Engineer: This nanobody covers a helical face and neighbouring strand of a DUF503 domain-containing protein from Desulfonatronospira.

The target sequence is: MMVGTLYINIRLHGITSLKAKRKISSSLKQKLKNKFNLAVAEIGSENSLDHLEIAMVTLANDKLRVEEILNKALQMVEAMSTDDLQEVKIEVF

The starting binder is: QVQLQESGGGLVQPGGSLRLSCAASGTISLKGNVGWYRQAPGKERELVASIYSSGITQYAESVEGRFTISRDNVKNTLYLQMNSLKPEDTAMYYCRDWDTESWGQGTQVTVSS

This is the structural model for those sequences.
Amino acid sequence: MMVGTLYINIRLHGITSLKAKRKISSSLKQKLKNKFNLAVAEIGSENSLDHLEIAMVTLANDKLRVEEILNKALQMVEAMSTDDLQEVKIEVF
Amino acid sequence: QVQLQESGGGLVQPGGSLRLSCAASGTISLKGNVGWYRQAPGKERELVASIYSSGITQYAESVEGRFTISRDNVKNTLYLQMNSLKPEDTAMYYCRDWDTESWGQGTQVTVSS
């Protein structure tokens, strides 16, 4: 059993309220959970209007499969975002 | 359906350098999320370096500071610059495109002690 995590930090532009940020965060988390077998959470910068930090976790039988799931999830984030990714970290245990 | 071709491997002494290339043909675009894997005899294939469509890179701890992944979008080519090579880096090296889940045939890197 292999476990993998994907951490992302997205710079946001033009966000003027935490309500607007939560809408973006909730939409992204739901789309990821709908398409991939993974759990998703916002994990930092809760009061920032400039950054959205999200972590994901999944498991599979081998490292390659975990890496494939997380890379495809990242590709979806990259395709959906109109804002800059600042940080990406994939780890497999 | 889709082919990746690695090149640039060879025999090198410890402390030496090599630059690997991966050329893509067919429908593969190396503009997305791509990476280098390696497989030593008797071991599982392991991820060595990744470059994402954002341009962000990530390295395995064992190679960080010594290896550099880069890509040329005009030539549709992925590179791995390997410096300060060690016997532990001896392996067959493969490029990987996660979108198409494609592998190349690999290029052998041998670091002779």
């Amino acid at each position: 059993m292999m476990v993998g995590t994907l951490y992302i930090n997205i710079r946001l532009h033009g966000i003027t309220s935490l309500k607007a940020k939560r809408k973006i965060s909730s939409s992204l988390k739901q789309k990821l959970k709908n398409k991939f077998n993974l759990a998703v959470a916002e994990i930092g910068s809760e009061n920032s209007l400039d950054h959205l930090e999200i972590a994901m976790v999944t498991l599979a039988n081998d490292k390659l499969r975990v890496e494939e799931i997380l890379n495809k999830a990242l590709q979806m984030v990259e395709a959906m975002s109109t804002d800059d990714l600042q940080e990406v970290k994939i780890e497999v245990f | 359906q889709v082919q990746l071709q690695e090149s640039g491997g060879g025999l090198v002494q410890p402390g030496g350098s090599l630059r690997l290339s991966c050329a893509a043909s067919g429908t593969i675009s190396l503009k997305g999320n791509v990476g280098w894997y390696r497989q030593a005899p008797g071991k599982e294939r392991e991820l060595v370096a990744s470059i994402y469509s954002s341009g962000i890179t990530q390295y395995a701890e064992s190679v960080e500071g010594r290896f550099t992944i880069s890509r040329d979008n005009v030539k549709n080519t992925l590179y791995l610059q390997m410096n300060s090579l060690k016997p532990e880096d001896t392996a067959m090296y493969y490029c990987r495109d996660w979108d198409t889940e494609s592998w190349g045939q690999g290029t052998q890197v041998t670091v002779s002690s």

Analyst: All structures and binding outcomes here are computed from models, not measured. Numbering is sequential along each chain, not by antibody convention. Residues mentioned from Leu64 through Ile90 are the target's; the others are the binder's.

Engineer: Asn33 in CDR1 touches target Gln75 and hydrogen-bonds to Glu78; Trp98 in CDR3 lies against Glu68 and Asn71. How does N33P/W98F affect recognition?

Analyst: Predicted recognition suffers badly, with no reliable bound arrangement. Proline lacks asparagine's hydrogen-bond donors, a plausible cause, though both mutations come together.

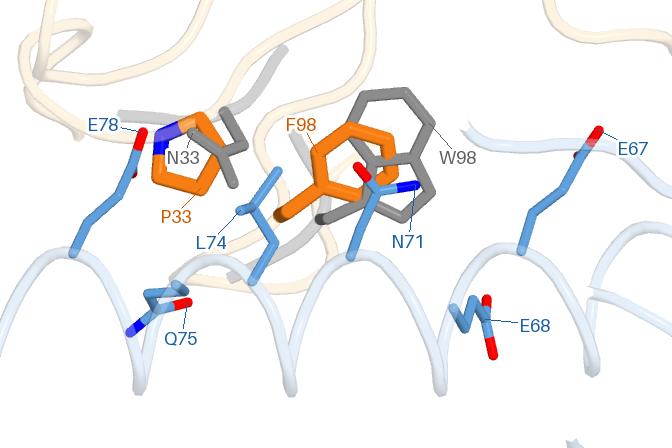
N33P/W98F near target Glu68, Asn71, Gln75 and Glu78, with old side chains gray, new ones orange and target residues blue. In every panel, a dashed line is a polar contact in that particular model; the discussion ignores those that don't recur across predictions.

Engineer: Tyr52 in CDR2 rests on target Leu74, Val88 and Ile90. How would affinity compare with Y52W?

Analyst: Predicted affinity is lower, and the docking is uncertain. Tryptophan may be too bulky for this hydrophobic patch between helix and strand.

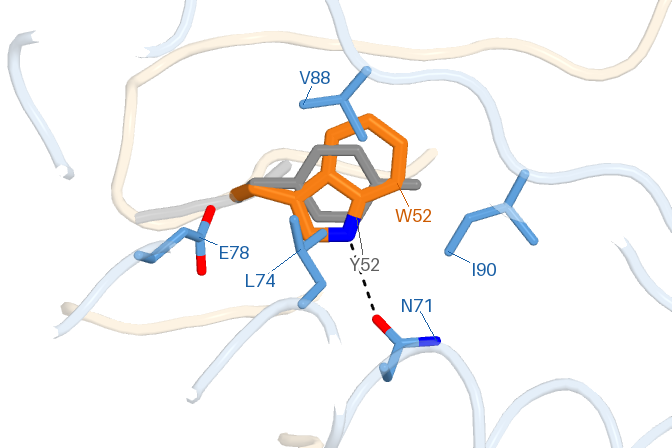
Y52W near target Leu74, Val88 and Ile90.

Engineer: Leu30 in CDR1 has no lasting contact; Ser53 in CDR2 hydrogen-bonds to target Glu78 through backbone and side chain. Which way does L30G/S53R move binding?

Analyst: Predicted binding rises, making this the baseline. Gly30 makes no stable contact either, while Arg53 keeps the backbone bond and leans on Glu78. That packing may help, but neither mutation is isolated.

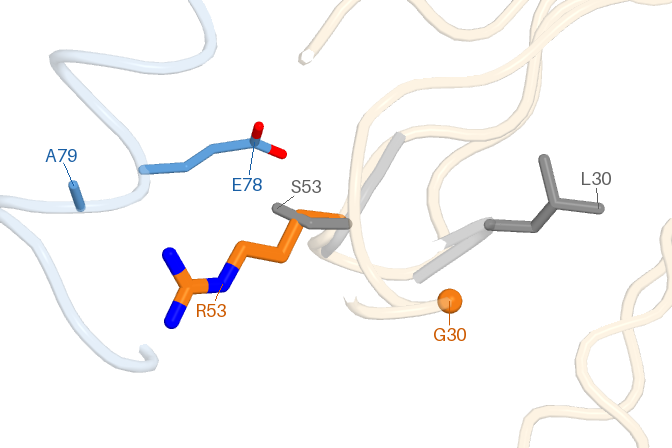
L30G/S53R near target Glu78 and Ala79.

Engineer: Arg53 contacts Glu78, and Arg96 in CDR3 forms a salt bridge with target Glu68. Is binding better or worse after R53F/R96M?

Analyst: Neither: predicted binding is similar, so the baseline stands. Phe53 adds contact with Thr82, and Asn33 bonds to Asn71's backbone, but Met96 loses the bridge and framework Leu47 leaves Glu67. Gains and losses may cancel.

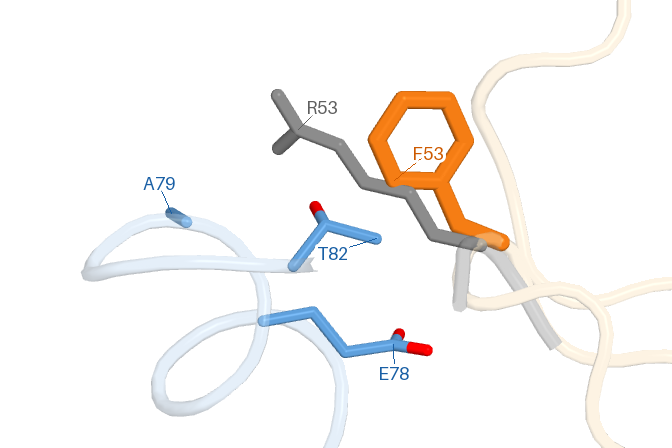
R53F near target Glu78 and Thr82.

Engineer: Arg53 still packs against Glu78, with a backbone bond. Is R53L worth keeping?

Analyst: Yes, modelled binding improves, and it joins the baseline. Leu53 makes the same contacts, so they don't explain the gain. Positive charge seems unnecessary here, even beside a glutamate.

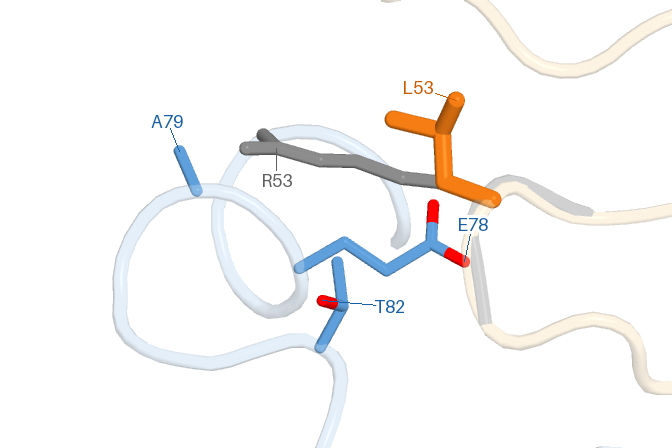
R53L near target Glu78 and Thr82.

Engineer: Asn33 bonds to target Gln75 and Glu78; the backbone of CDR3's Asp99 also bonds to Gln75. Does N33L/D99N enhance binding?

Analyst: No, predicted binding drops sharply, without a dependable complex. Leucine's side chain cannot hydrogen-bond to Glu78, a likely cost, though Asn99 may contribute.

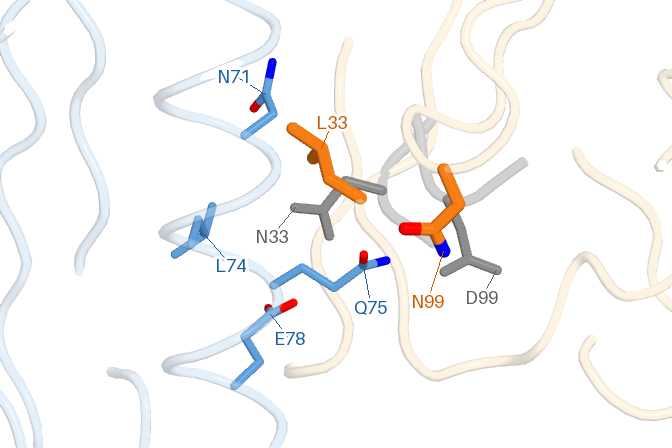
N33L/D99N near target Gln75 and Glu78.

Engineer: Lys31 in CDR1 has no persistent contact, and Arg96 now only grazes target Glu68. What does K31L/R96H do to recognition?

Analyst: Predicted recognition improves, and both carry forward. His96 hydrogen-bonds to Glu68, while Leu31 finds no regular partner. Leu53 and Asp99 settle against Gln75 as Asn33 loses that packing. Histidine may fit better, though the credit cannot be separated.

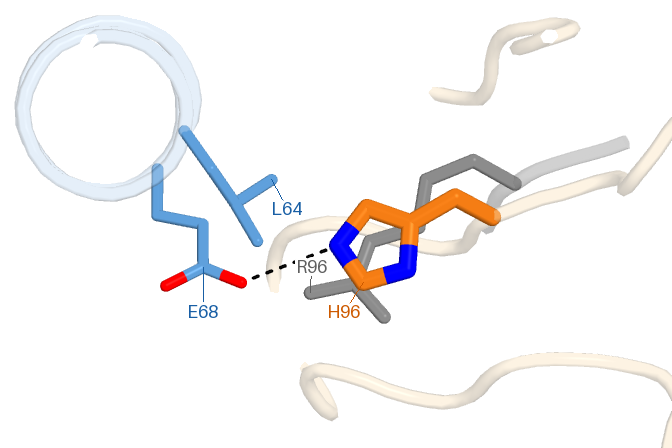
R96H near target Leu64 and Glu68.

Engineer: Gln58 in CDR2 touches target Ile90 and bonds to its backbone; His96 bonds to Glu68. How does affinity compare with Q58I/H96V?

Analyst: Predicted affinity is far lower, with no trustworthy placement. Neither new side chain can hydrogen-bond, which may leave both partners unsatisfied.

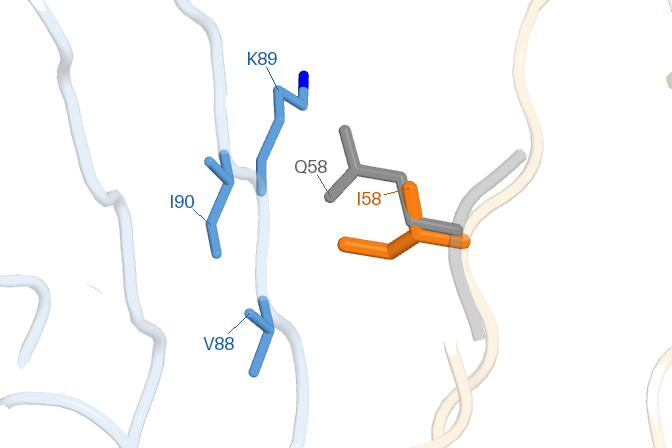
Q58I near target Val88, Lys89 and Ile90.

Engineer: Asn33 now bonds to target Asn71, Gln75 and Glu78. Ser54 in CDR2 bonds to Glu78 and touches Leu85. Where does N33F/S54Q take binding?

Analyst: Steeply downward in the prediction, and the binder's position is unresolved. Both replacements are larger and could disrupt the bonding around Glu78.

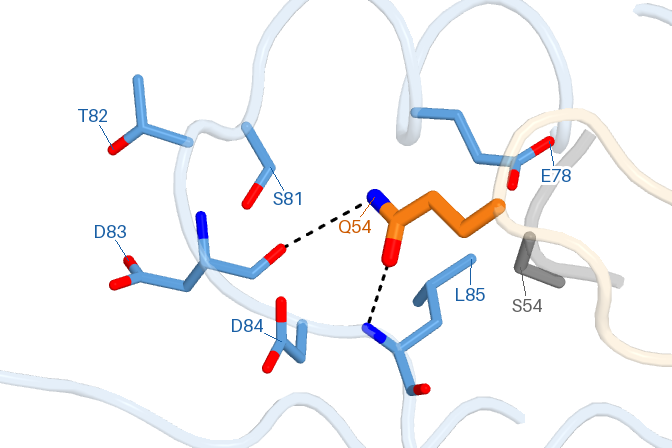
S54Q near target Glu78, Thr82 and Leu85.

Engineer: Gly32 in CDR1 brushes target Gln75, beside Asn33 with those same bonds. Better or worse after G32L/N33M?

Analyst: Much worse, the models suggest, with no convincing fit. Methionine cannot replace the amide's bonds, and leucine may crowd the helix or restrict the loop.

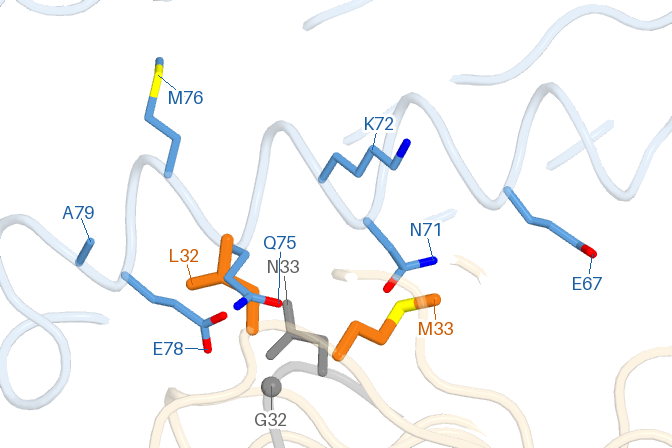
G32L/N33M laid onto the baseline's pose, near target Asn71, Gln75 and Glu78.

Engineer: Leu53 lies against target Gln75 and Glu78, and His96 bonds to Glu68. Are the reversions L53S/H96R worth keeping?

Analyst: No, predicted binding declines greatly. Ser53 retains only the backbone bond, and Asn33 loses its bond to Asn71. Arg96 restores the salt bridge and Asp99 gains a bond to Gln75, but these apparently cannot compensate.

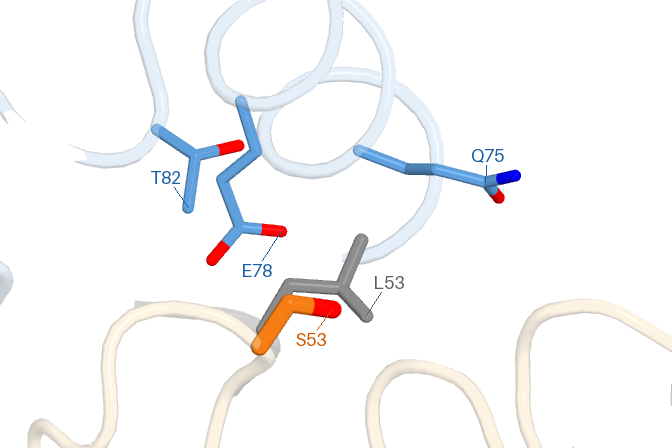
L53S near target Gln75 and Glu78.

Engineer: Ile56 in CDR2 spans target Leu85, Glu87 and Val88. Does I56V enhance binding?

Analyst: No, it reduces predicted binding. Val56 reaches only Val88, so isoleucine's extra carbon probably matters for covering the strand.

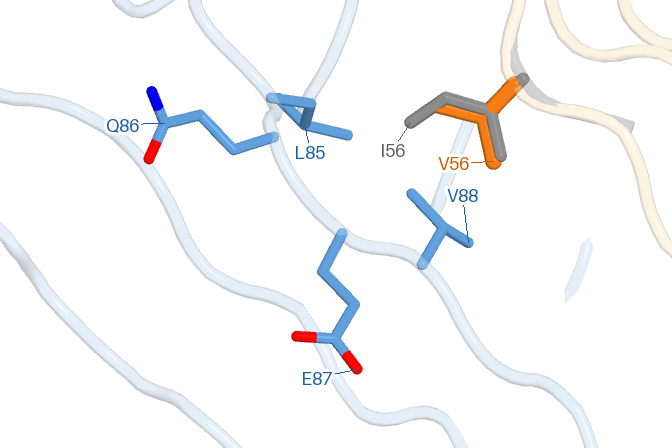
I56V near target Leu85, Glu87 and Val88.

Engineer: Ser54 bonds to target Glu78. Glu101 in CDR3 forms a salt bridge with Lys72 but sits against the like-charged Glu68. How does recognition fare with S54V/E101F?

Analyst: Predicted recognition suffers heavily. Val54 touches Glu78, Thr82 and Leu85 without hydrogen-bonding; Phe101 touches Glu68 and Lys72 without the bridge. Asn33, Leu53 and Ile56 also shed contacts. Losing serine's bonds is a plausible, unisolated cause.

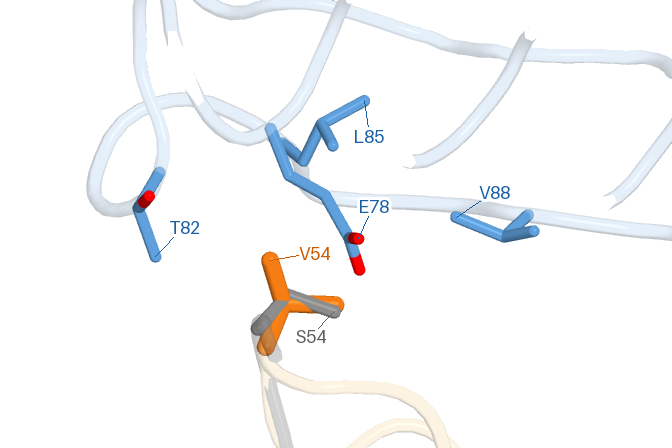
S54V near target Glu78, Thr82 and Leu85.

Engineer: Trp98 rests on target Glu68 and Asn71, with Glu101 still against Glu68 and Lys72. How does affinity compare with W98F/E101L?

Analyst: Predicted affinity is higher, giving a new baseline. Phe98 also reaches Glu67, and Leu101 keeps the packing without the charge. Asn33 regains packing against Gln75 while Leu53 and Asp99 lose theirs, and Asp99's backbone bonds to Lys72. Relieved repulsion may outweigh the lost bridge, though either mutation could be responsible. Phe98's tolerance here points toward proline as the first step's problem.

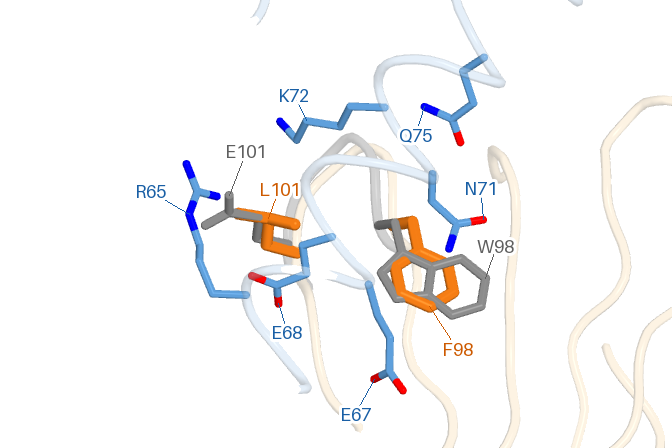
W98F/E101L near target Glu67, Glu68, Asn71 and Lys72.

Engineer: Leu101 sits against target Glu68 and Lys72. Which way does L101I move binding?

Analyst: Downward, by prediction. Ile101 touches the same residues and Asp99 gains a bond to Gln75, so contacts don't explain it. Branching nearer the backbone may fit less well.

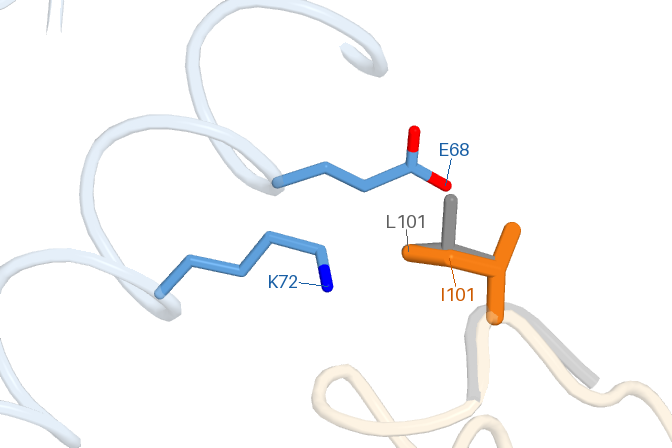
L101I near target Glu68 and Lys72.

Engineer: Ile56 now covers target Leu85, Gln86, Glu87 and Val88. Better or worse with I56V on this baseline?

Analyst: Far worse in the prediction. Again valine contacts only Val88, supporting the need for longer reach.

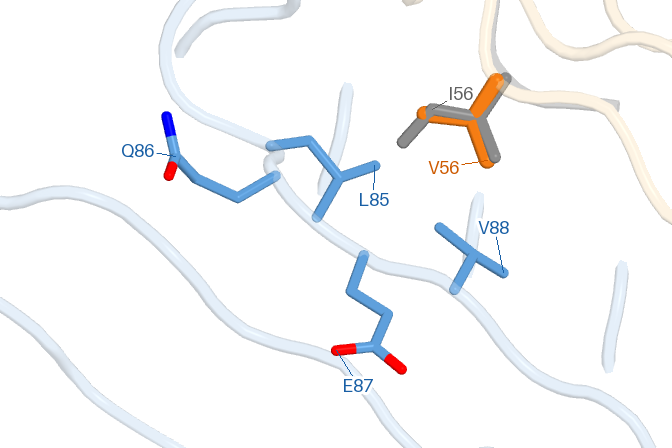
I56V near target Leu85, Gln86, Glu87 and Val88.

Engineer: Which design is best overall?

Analyst: The one carrying L30G/K31L/S53L/R96H/W98F/E101L. Its interface is confidently modelled, and its predicted binding is far better than the starting design's.

Its sequence is: QVQLQESGGGLVQPGGSLRLSCAASGTISGLGNVGWYRQAPGKERELVASIYLSGITQYAESVEGRFTISRDNVKNTLYLQMNSLKPEDTAMYYCHDFDTLSWGQGTQVTVSS

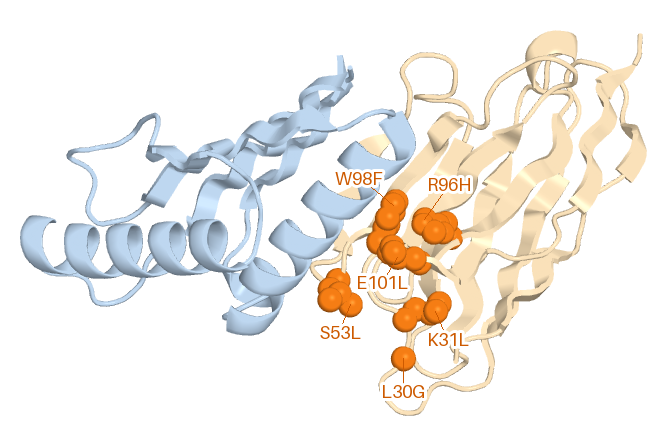
The final complex, target pale blue and binder pale orange, with side chains that differ from the start as orange spheres.

Engineer: What does this target want from a binder?

Analyst: The predictions favor small polar side chains, Asn33 and Ser54, bonding to target Glu78, with leucine rather than arginine packing alongside at 53. They favor Tyr52 on the hydrophobic patch, Ile56 along the strand and Gln58 bonding to Ile90's backbone. Around Glu68, they favor hydrogen-bonding His96, aromatic Phe98 and uncharged Leu101. Framework Tyr37, Leu47 and Trp103 cover Leu64 and Glu67, though no step tests them.

They argue against tryptophan at 52, valine at 56 and isoleucine at 101. Every replacement at 33, 54 or 58 also lowers predicted binding, but always alongside another mutation, so that warning is less certain.